# Editing a minibinder against rubrerythrin

A phenylalanine near the start of the chain marked this site on bacterial rubrerythrin, where nonpolar side chains lay among charged ones on a mostly helical surface.

Target sequence: MNIYQFAMQMEKDGEDFYRRLAAEATVSGLAKIFTLLADEEVKHYAVIVLLSRKEKNPHLAETAILENVKNVFSSMRDEKEQLAIDSTAATISYRKACAIEAASEEFYREKAGQTGDENERRIFSRLAGEEANHLRIMENILEFVSRPEPGNWLENSEWHHLDEY

Starting binder, 67 residues: MSEKEEILAEIREEMEKYARKIRDTLEKILNNPDLSDEEIEDLVIEIEGHAFPLGSFMKAFEKVLEQ

A model of the two together, with the target as the first chain:
């Protein structure tokens, strides 16, 4: 066996983690974002399966995750949605998500740098970049829930971080 | 080497990598007695970030053995 079984399991565990966050979220906008993140991990799983089967032309579709998350944040701001979060427990979970995404990015960048296979290098580099975007999304959520006035976070953080994706 | 022995060797190598990352982070806590509570919490969360892929590797190992 090789790294594909491990990468597939890591993506599956990531999907399960985000589905749990979505089910536990008390804010519908955050539940939507966590669902979007979970669905992205399913796409990652699928392309790793293609790599493991040595498909001639494995393809990871372009993602709209950053645009979709930006739209959810905009809707939350426009509706003046207030957070009713147990900030201690939710903050710990969101910090864990950041650490998980950082570890996933590092894993894929390392494997992309170690491979001689062109398909592996291309796909693992794409996966590393997408995990980095997931990290930035989770960092924005963490900053959002840590503010006394939630609307201010969306205005400042959205422009600085989401435009840089 | 049998197929299972090759799998165990690959798993061992990856597990050892993440175990070293965890140990190195834990050593930062043990070797720096003046760390703030916040700094310690950050390092514990870093450990959890390394433990996540380690757990995934263990699950993958169990699935392969069941095949």
């Amino acid at each position: 066996m090789n790294i594909y079984q491990f990468a597939m399991q890591m993506e599956k565990d990531g999907e399960d983690f985000y589905r749990r966050l979505a089910a536990e979220a008390t804010v519908s906008g955050l539940a939507k974002i966590f669902t979007l993140l979970a669905d992205e991990e399913v796409k990652h799983y699928a392309v790793i399966v293609l790599l493991s089967r040595k498909e001639k032309n494995p393809h990871l579709a372009e993602t709209a995750i950053l645009e979709n998350v930006k739209n959810v944040f905009s809707s939350m701001r426009d509706e003046k949605e207030q957070l009713a979060i147990d900030s201690t427990a939710a903050t710990i979970s969101y910090r864990k998500a950041c650490a998980i995404e950082a570890a996933s990015e590092e894993f894929y960048r390392e494997k992309a740098g170690q491979t001689g296979d062109e398909n592996e290098r291309r796909i693992f580099s794409r996966l590393a970049g997408e995990e980095a975007n997931h990290l930035r999304i989770m960092e924005n959520i963490l900053e959002f829930v840590s503010r006394p006035e939630p609307g201010n976070w969306l205005e400042n953080s959205e422009w600085h971080h989401l435009d840089e994706y | 080497m049998s197929e299972k022995e090759e799998i165990l060797a690959e798993i061992r190598e990856e597990m050892e990598k993440y175990a070293r990352k965890i140990r190195d982070t834990l050593e930062k806590i043990l070797n720096n007695p003046d760390l703030s509570d916040e700094e310690i919490e950050d390092l514990v969360i870093e450990i959890e970030g390394h433990a996540f892929p380690l757990g995934s590797f263990m699950k993958a190992f169990e699935k392969v053995l069941e095949q």

All structures were computed, and every outcome was a prediction drawn from a modelled interface, not a measurement. Each step edited the best design so far and was compared with it. Edited residues always belonged to the binder.

## Step 1: valine in place of Ile11, methionine in place of Phe52

The pair ranked lower and was dropped. In the binder's second helix, Phe52 had rested on target Asp13, Gly14 and Ile100; methionine exchanged Gly14 for target Phe17. A flat ring may have better covered the surface over glycine, although the first-helix edit, without lasting target contact, could also have mattered.

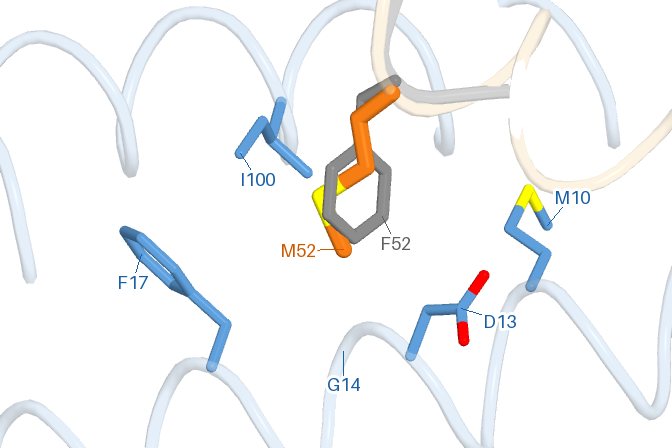
Methionine in place of Phe52 near target Asp13, Gly14, Phe17 and Ile100, with the old side chain gray, the new orange and the target blue. Here and below, any dashes link polar atoms that lie close in one sampled model; the description keeps to bonds found in a majority of the models.

## Step 2: tyrosine in place of Ile45, isoleucine in place of Glu48

This design ranked far higher, and both edits were kept. Tyr45 extended its position's reach from target Arg95 to Lys96, while Ile48 stayed against Lys96 without glutamate's salt bridge. Covering the long hydrocarbon stems of these target residues may have outweighed pairing a charge. Binder His50 also gained a hydrogen bond to target Glu106.

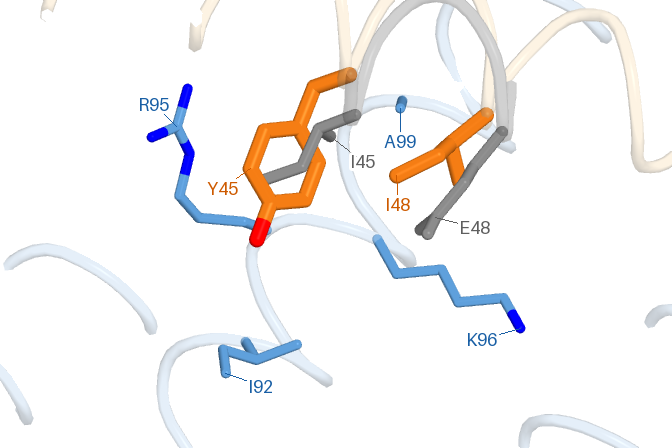
Tyrosine in place of Ile45 and isoleucine in place of Glu48, beside target Arg95 and Lys96.

## Step 3: glutamate in place of both Lys17 and Phe52

Predicted to be strongly deleterious, these edits were discarded. Glu17 turned a salt bridge with target Glu110 into a meeting of like charges. Glu52 paired with target Lys96 but left target Asp13, Gly14 and Phe17. Either repulsion or lost packing could have been responsible.

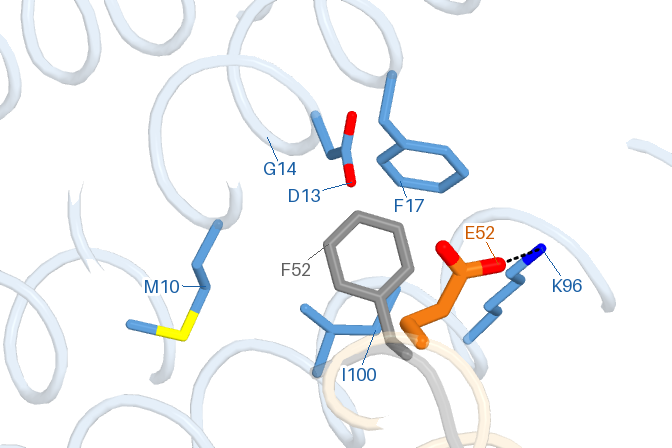
Glutamate in place of Phe52, near target Asp13, Lys96 and Ile100.

## Step 4: threonine in place of Tyr45, isoleucine in place of Phe57

The result ranked lower and was set aside. Thr45 no longer reached target Lys96, and Ile57 kept target Phe6 but lost Phe107. Binder Glu41 also lost its salt bridge to target Arg95, leaving several possible causes.

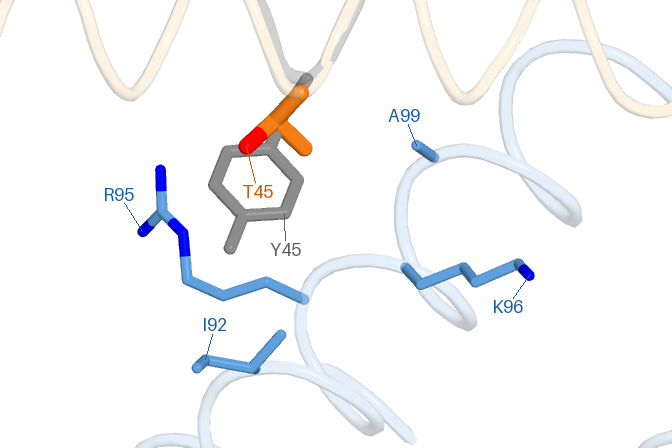
Threonine in place of Tyr45, beside target Arg95 and Lys96.

## Step 5: alanine in place of Glu10, leucine in place of Ile11

These edits were predicted to be neutral and were not kept. Ala10 gave up hydrogen bonds to Asn2, in a target loop, while Leu11 preserved contact with target Phe6. Those bonds apparently added little.

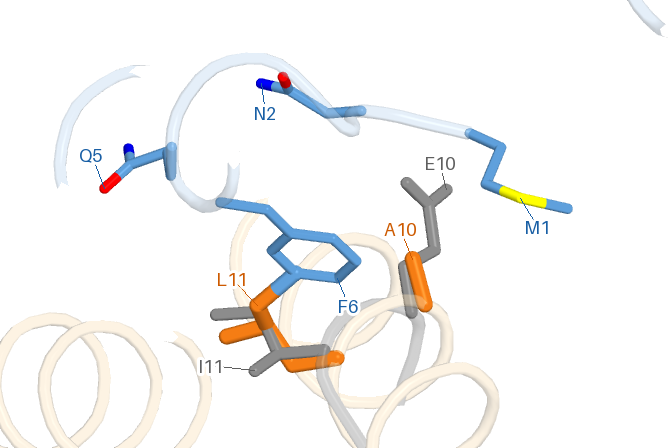
Alanine in place of Glu10 and leucine in place of Ile11, near target Asn2 and Phe6.

## Step 6: phenylalanine in place of Tyr45, alanine in place of Gly49

The combination ranked far lower and was dropped. Phe45 retained target Arg95 and Lys96 and added Ile92. Ala49 pressed on target Ala99, which glycine had only grazed. Small losses occurred elsewhere, but the contacts did not explain so large a fall.

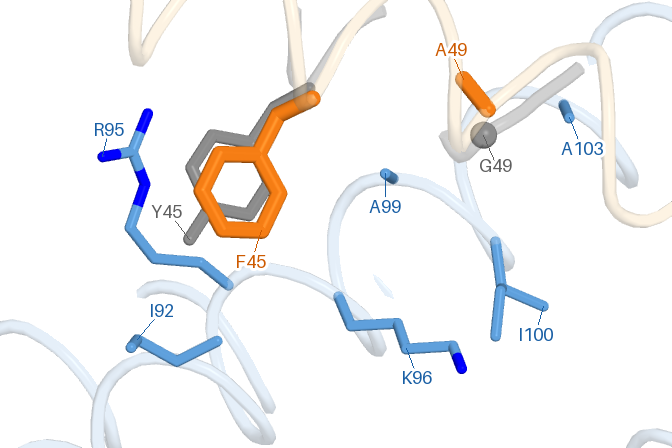
Phenylalanine in place of Tyr45 and alanine in place of Gly49, near target Ile92, Arg95, Lys96 and Ala99.

## Step 7: tyrosine in place of Glu6, lysine in place of Ser56

This pair was predicted to be strongly deleterious and was discarded. The binder could not be placed reliably, so its new contacts were unknown. Glu6 had only brushed the target, whereas Ser56 had nestled against target Gln9 and Met10 and hydrogen-bonded to Asp13. Lysine may have been too long for that space.

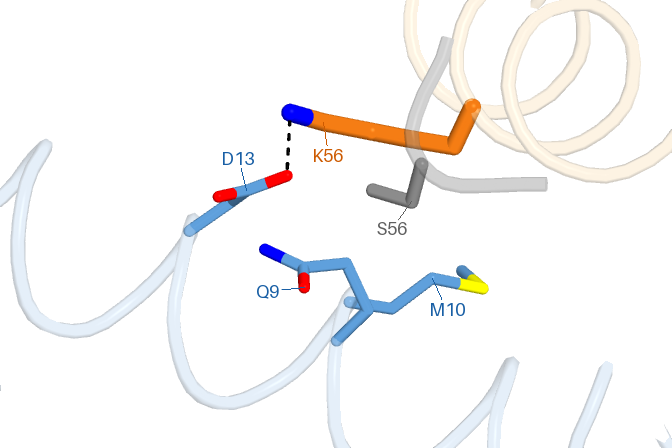
Lysine in place of Ser56, near target Gln9, Met10 and Asp13.

## Step 8: leucine in place of both Pro53 and Ala60

Together the leucines ranked higher and were carried forward. Pro53 had met only target Met10; Leu53 also reached Ala103 and Phe107. Leu60 added target Gln5 to the existing Phe6 contact. Fuller nonpolar packing plausibly helped, as might removing a proline from a helix.

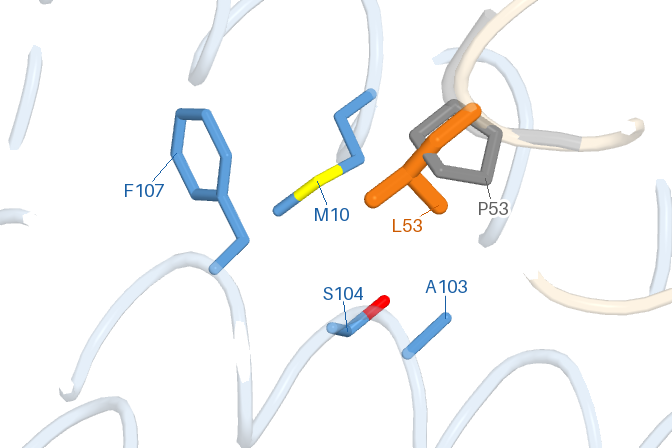
Leucine in place of Pro53, among target Met10, Ala103 and Phe107.

## Step 9: isoleucine in place of Tyr45, asparagine in place of Leu53

This variant ranked far lower and went no further. Ile45 lost target Lys96, while Asn53 merely skimmed target Met10 and Ala103 and lost Phe107. A polar amide probably suited that oily patch poorly, though both edits removed packing.

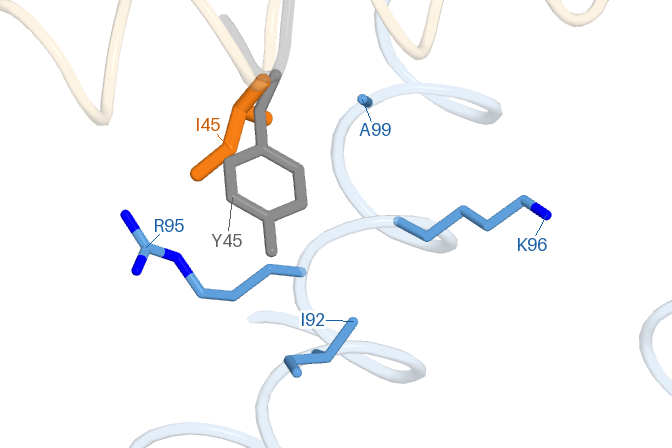
Isoleucine in place of Tyr45, beside target Arg95, Lys96 and Ala99.

## Step 10: valine in place of both Ile11 and Ile48

The ranking hardly moved, and the isoleucines stayed. Val11 still lay against target Phe6 and Val48 against target Lys96, suggesting that each position could spare a carbon.

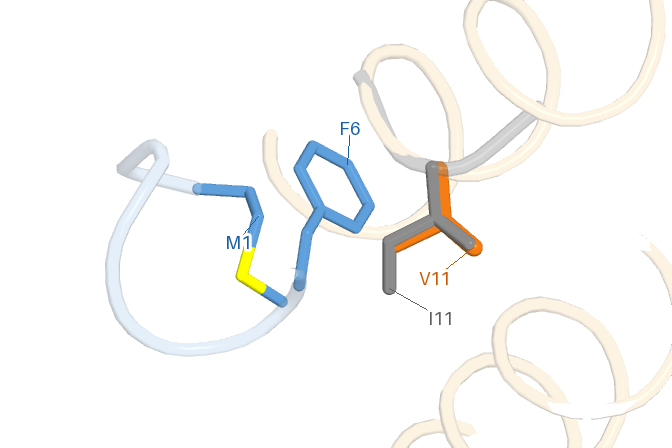
Valine in place of Ile11, near target Met1 and Phe6.

## Step 11: valine in place of Glu41, alanine in place of Phe57

The edits were predicted to be neutral and were not adopted. Val41 lost the salt bridge to target Arg95, but binder Glu38 formed one. Ala57 lost target Phe107 and kept Phe6, against which binder Tyr18 and Leu53 replaced Ile11 and Glu14. Neighbours thus seemed to compensate.

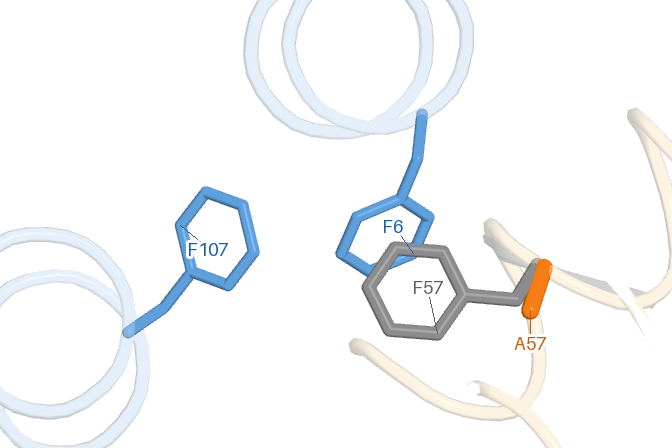
Alanine in place of Phe57, beside target Phe6 and Phe107.

## Step 12: aspartate in place of Glu14, serine in place of Lys59

Ranking far lower, this design was discarded. Asp14 still touched target Phe6 but lost the salt bridge to Lys111. Ser59 met target Gln9 instead of pairing with Asp13. Losing two salt bridges at once was the likely cost; aspartate had glutamate's charge but less reach.

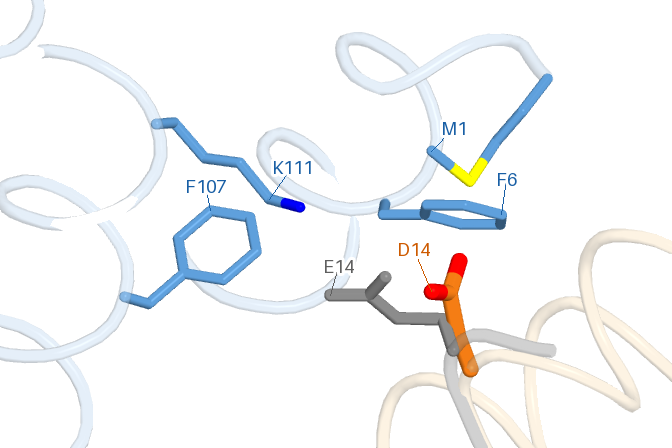
Aspartate in place of Glu14, near target Phe6 and Lys111.

## Step 13: threonine in place of Ile7, alanine in place of both Gly49 and Leu60

The trio ranked level with the best design so far and was not kept. Thr7 turned a faint contact with target Asn2 into a hydrogen bond, Ala49 settled against target Ala99 and Ile100, and Ala60 retained target Gln5 and Phe6. Ala49 was tolerated here, so crowding at that position was a doubtful explanation for step 6.

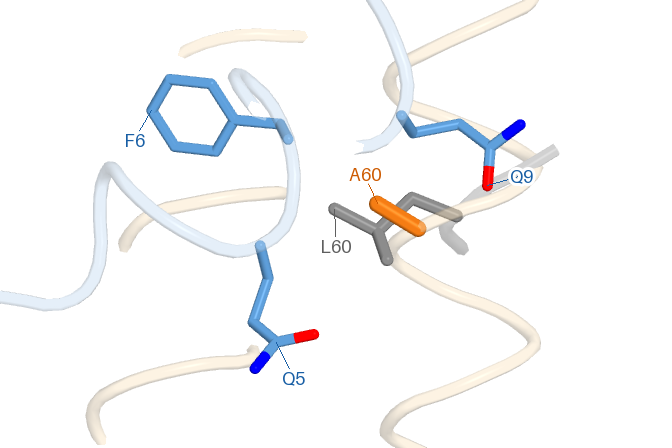
Alanine in place of Leu60, near target Gln5, Phe6 and Gln9.

## Step 14: threonine in place of Glu10, alanine in place of both Phe57 and Leu60

These edits were predicted to be beneficial, and all were kept. Thr10 exchanged a hydrogen bond to target Asn2 for packing. Ala57 lost target Phe107 and Ala60 lost target Gln5, but both stayed on target Phe6, which binder Tyr18, Leu53 and Ser56 now reached as Ile11 withdrew. Less bulk may have let the helices close around that ring, although no edit could be credited alone.

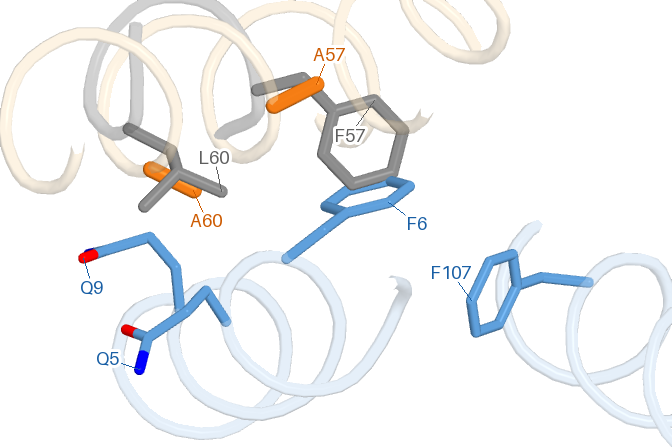
Alanine in place of both Phe57 and Leu60, near target Gln5, Phe6 and Phe107.

## Step 15: threonine in place of Ile7, leucine in place of Ala9, phenylalanine in place of Tyr45

The predicted effect was neutral, and nothing was carried forward. Thr7 loosened contact with target Asn2, and position 9 still made no lasting contact. Phe45 added target Ile92 to Arg95 and Lys96. Tyrosine's hydroxyl seemed dispensable here, so step 6 may have reflected its particular combination or background.

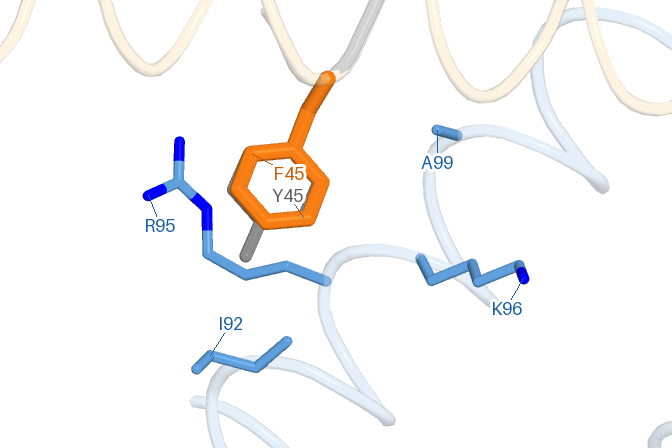
Phenylalanine in place of Tyr45, beside target Ile92, Arg95 and Lys96.

## Step 16: histidine in place of Lys59, glutamine in place of Val64

This pair ranked about the same and was not adopted. His59 traded the salt bridge with target Asp13 for a hydrogen bond to target Gln9, and Gln64 only grazed target Gln5, where valine had rested. That bridge appeared replaceable, hinting that the Glu14 edit mattered in step 12.

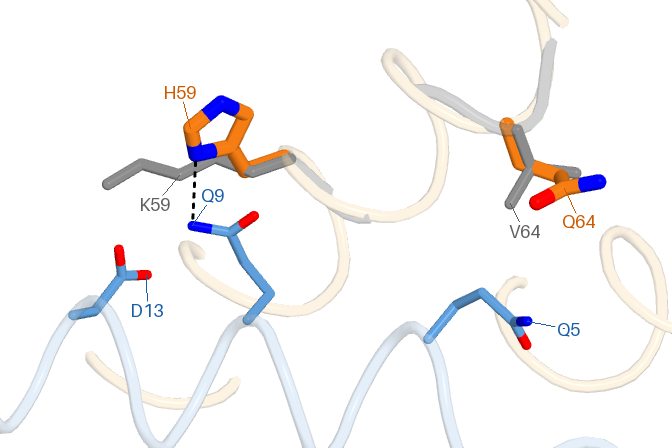
Histidine in place of Lys59 and glutamine in place of Val64, near target Gln5, Gln9 and Asp13.

## The edits carried forward

The best design came from step 14. With Thr10, Tyr45, Ile48, Leu53 and Ala57, it ranked far higher than the start and had a confidently predicted interface.

Final sequence: MSEKEEILATIREEMEKYARKIRDTLEKILNNPDLSDEEIEDLVYEIIGHAFLLGSAMKAFEKVLEQ

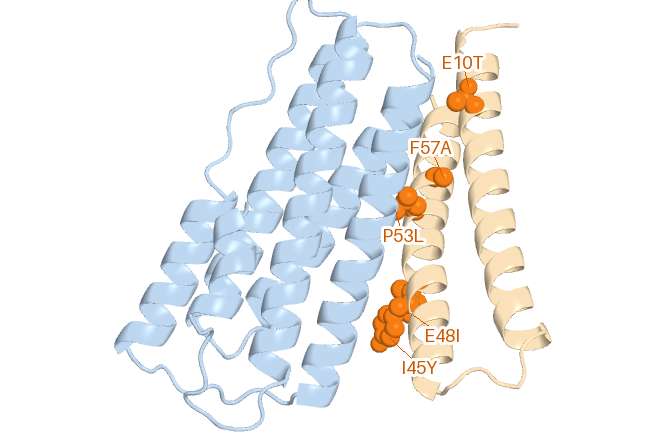
The final complex, with the target pale blue, the binder pale orange and side chains differing from the start as orange spheres.

## What the predictions favored

The predictions favored a nonpolar centre on the binder's second helix: an aromatic ring at 45 over target Arg95 and Lys96, a branched aliphatic residue at 48, phenylalanine at 52 over target Gly14 and Ile100, and leucine at 53 against target Met10 and Ala103. Around target Phe6, the best design used small binder residues, Ser56, Ala57 and Ala60.

At the edges it kept complementary charges, with binder Glu14, Lys17, Lys21 and Asp42 facing target Lys111, Glu110, Glu106 and Arg95, respectively. Binder positions 7, 10, 41 and 64 appeared more forgiving.

Because edits came in groups, the warnings remained inferences. The predictions disfavored designs with acidic residues at binder positions 17 and 52, no ring at 45 or 52, a polar residue at 53, a long side chain at 56, or shortened side chains at both 14 and 59.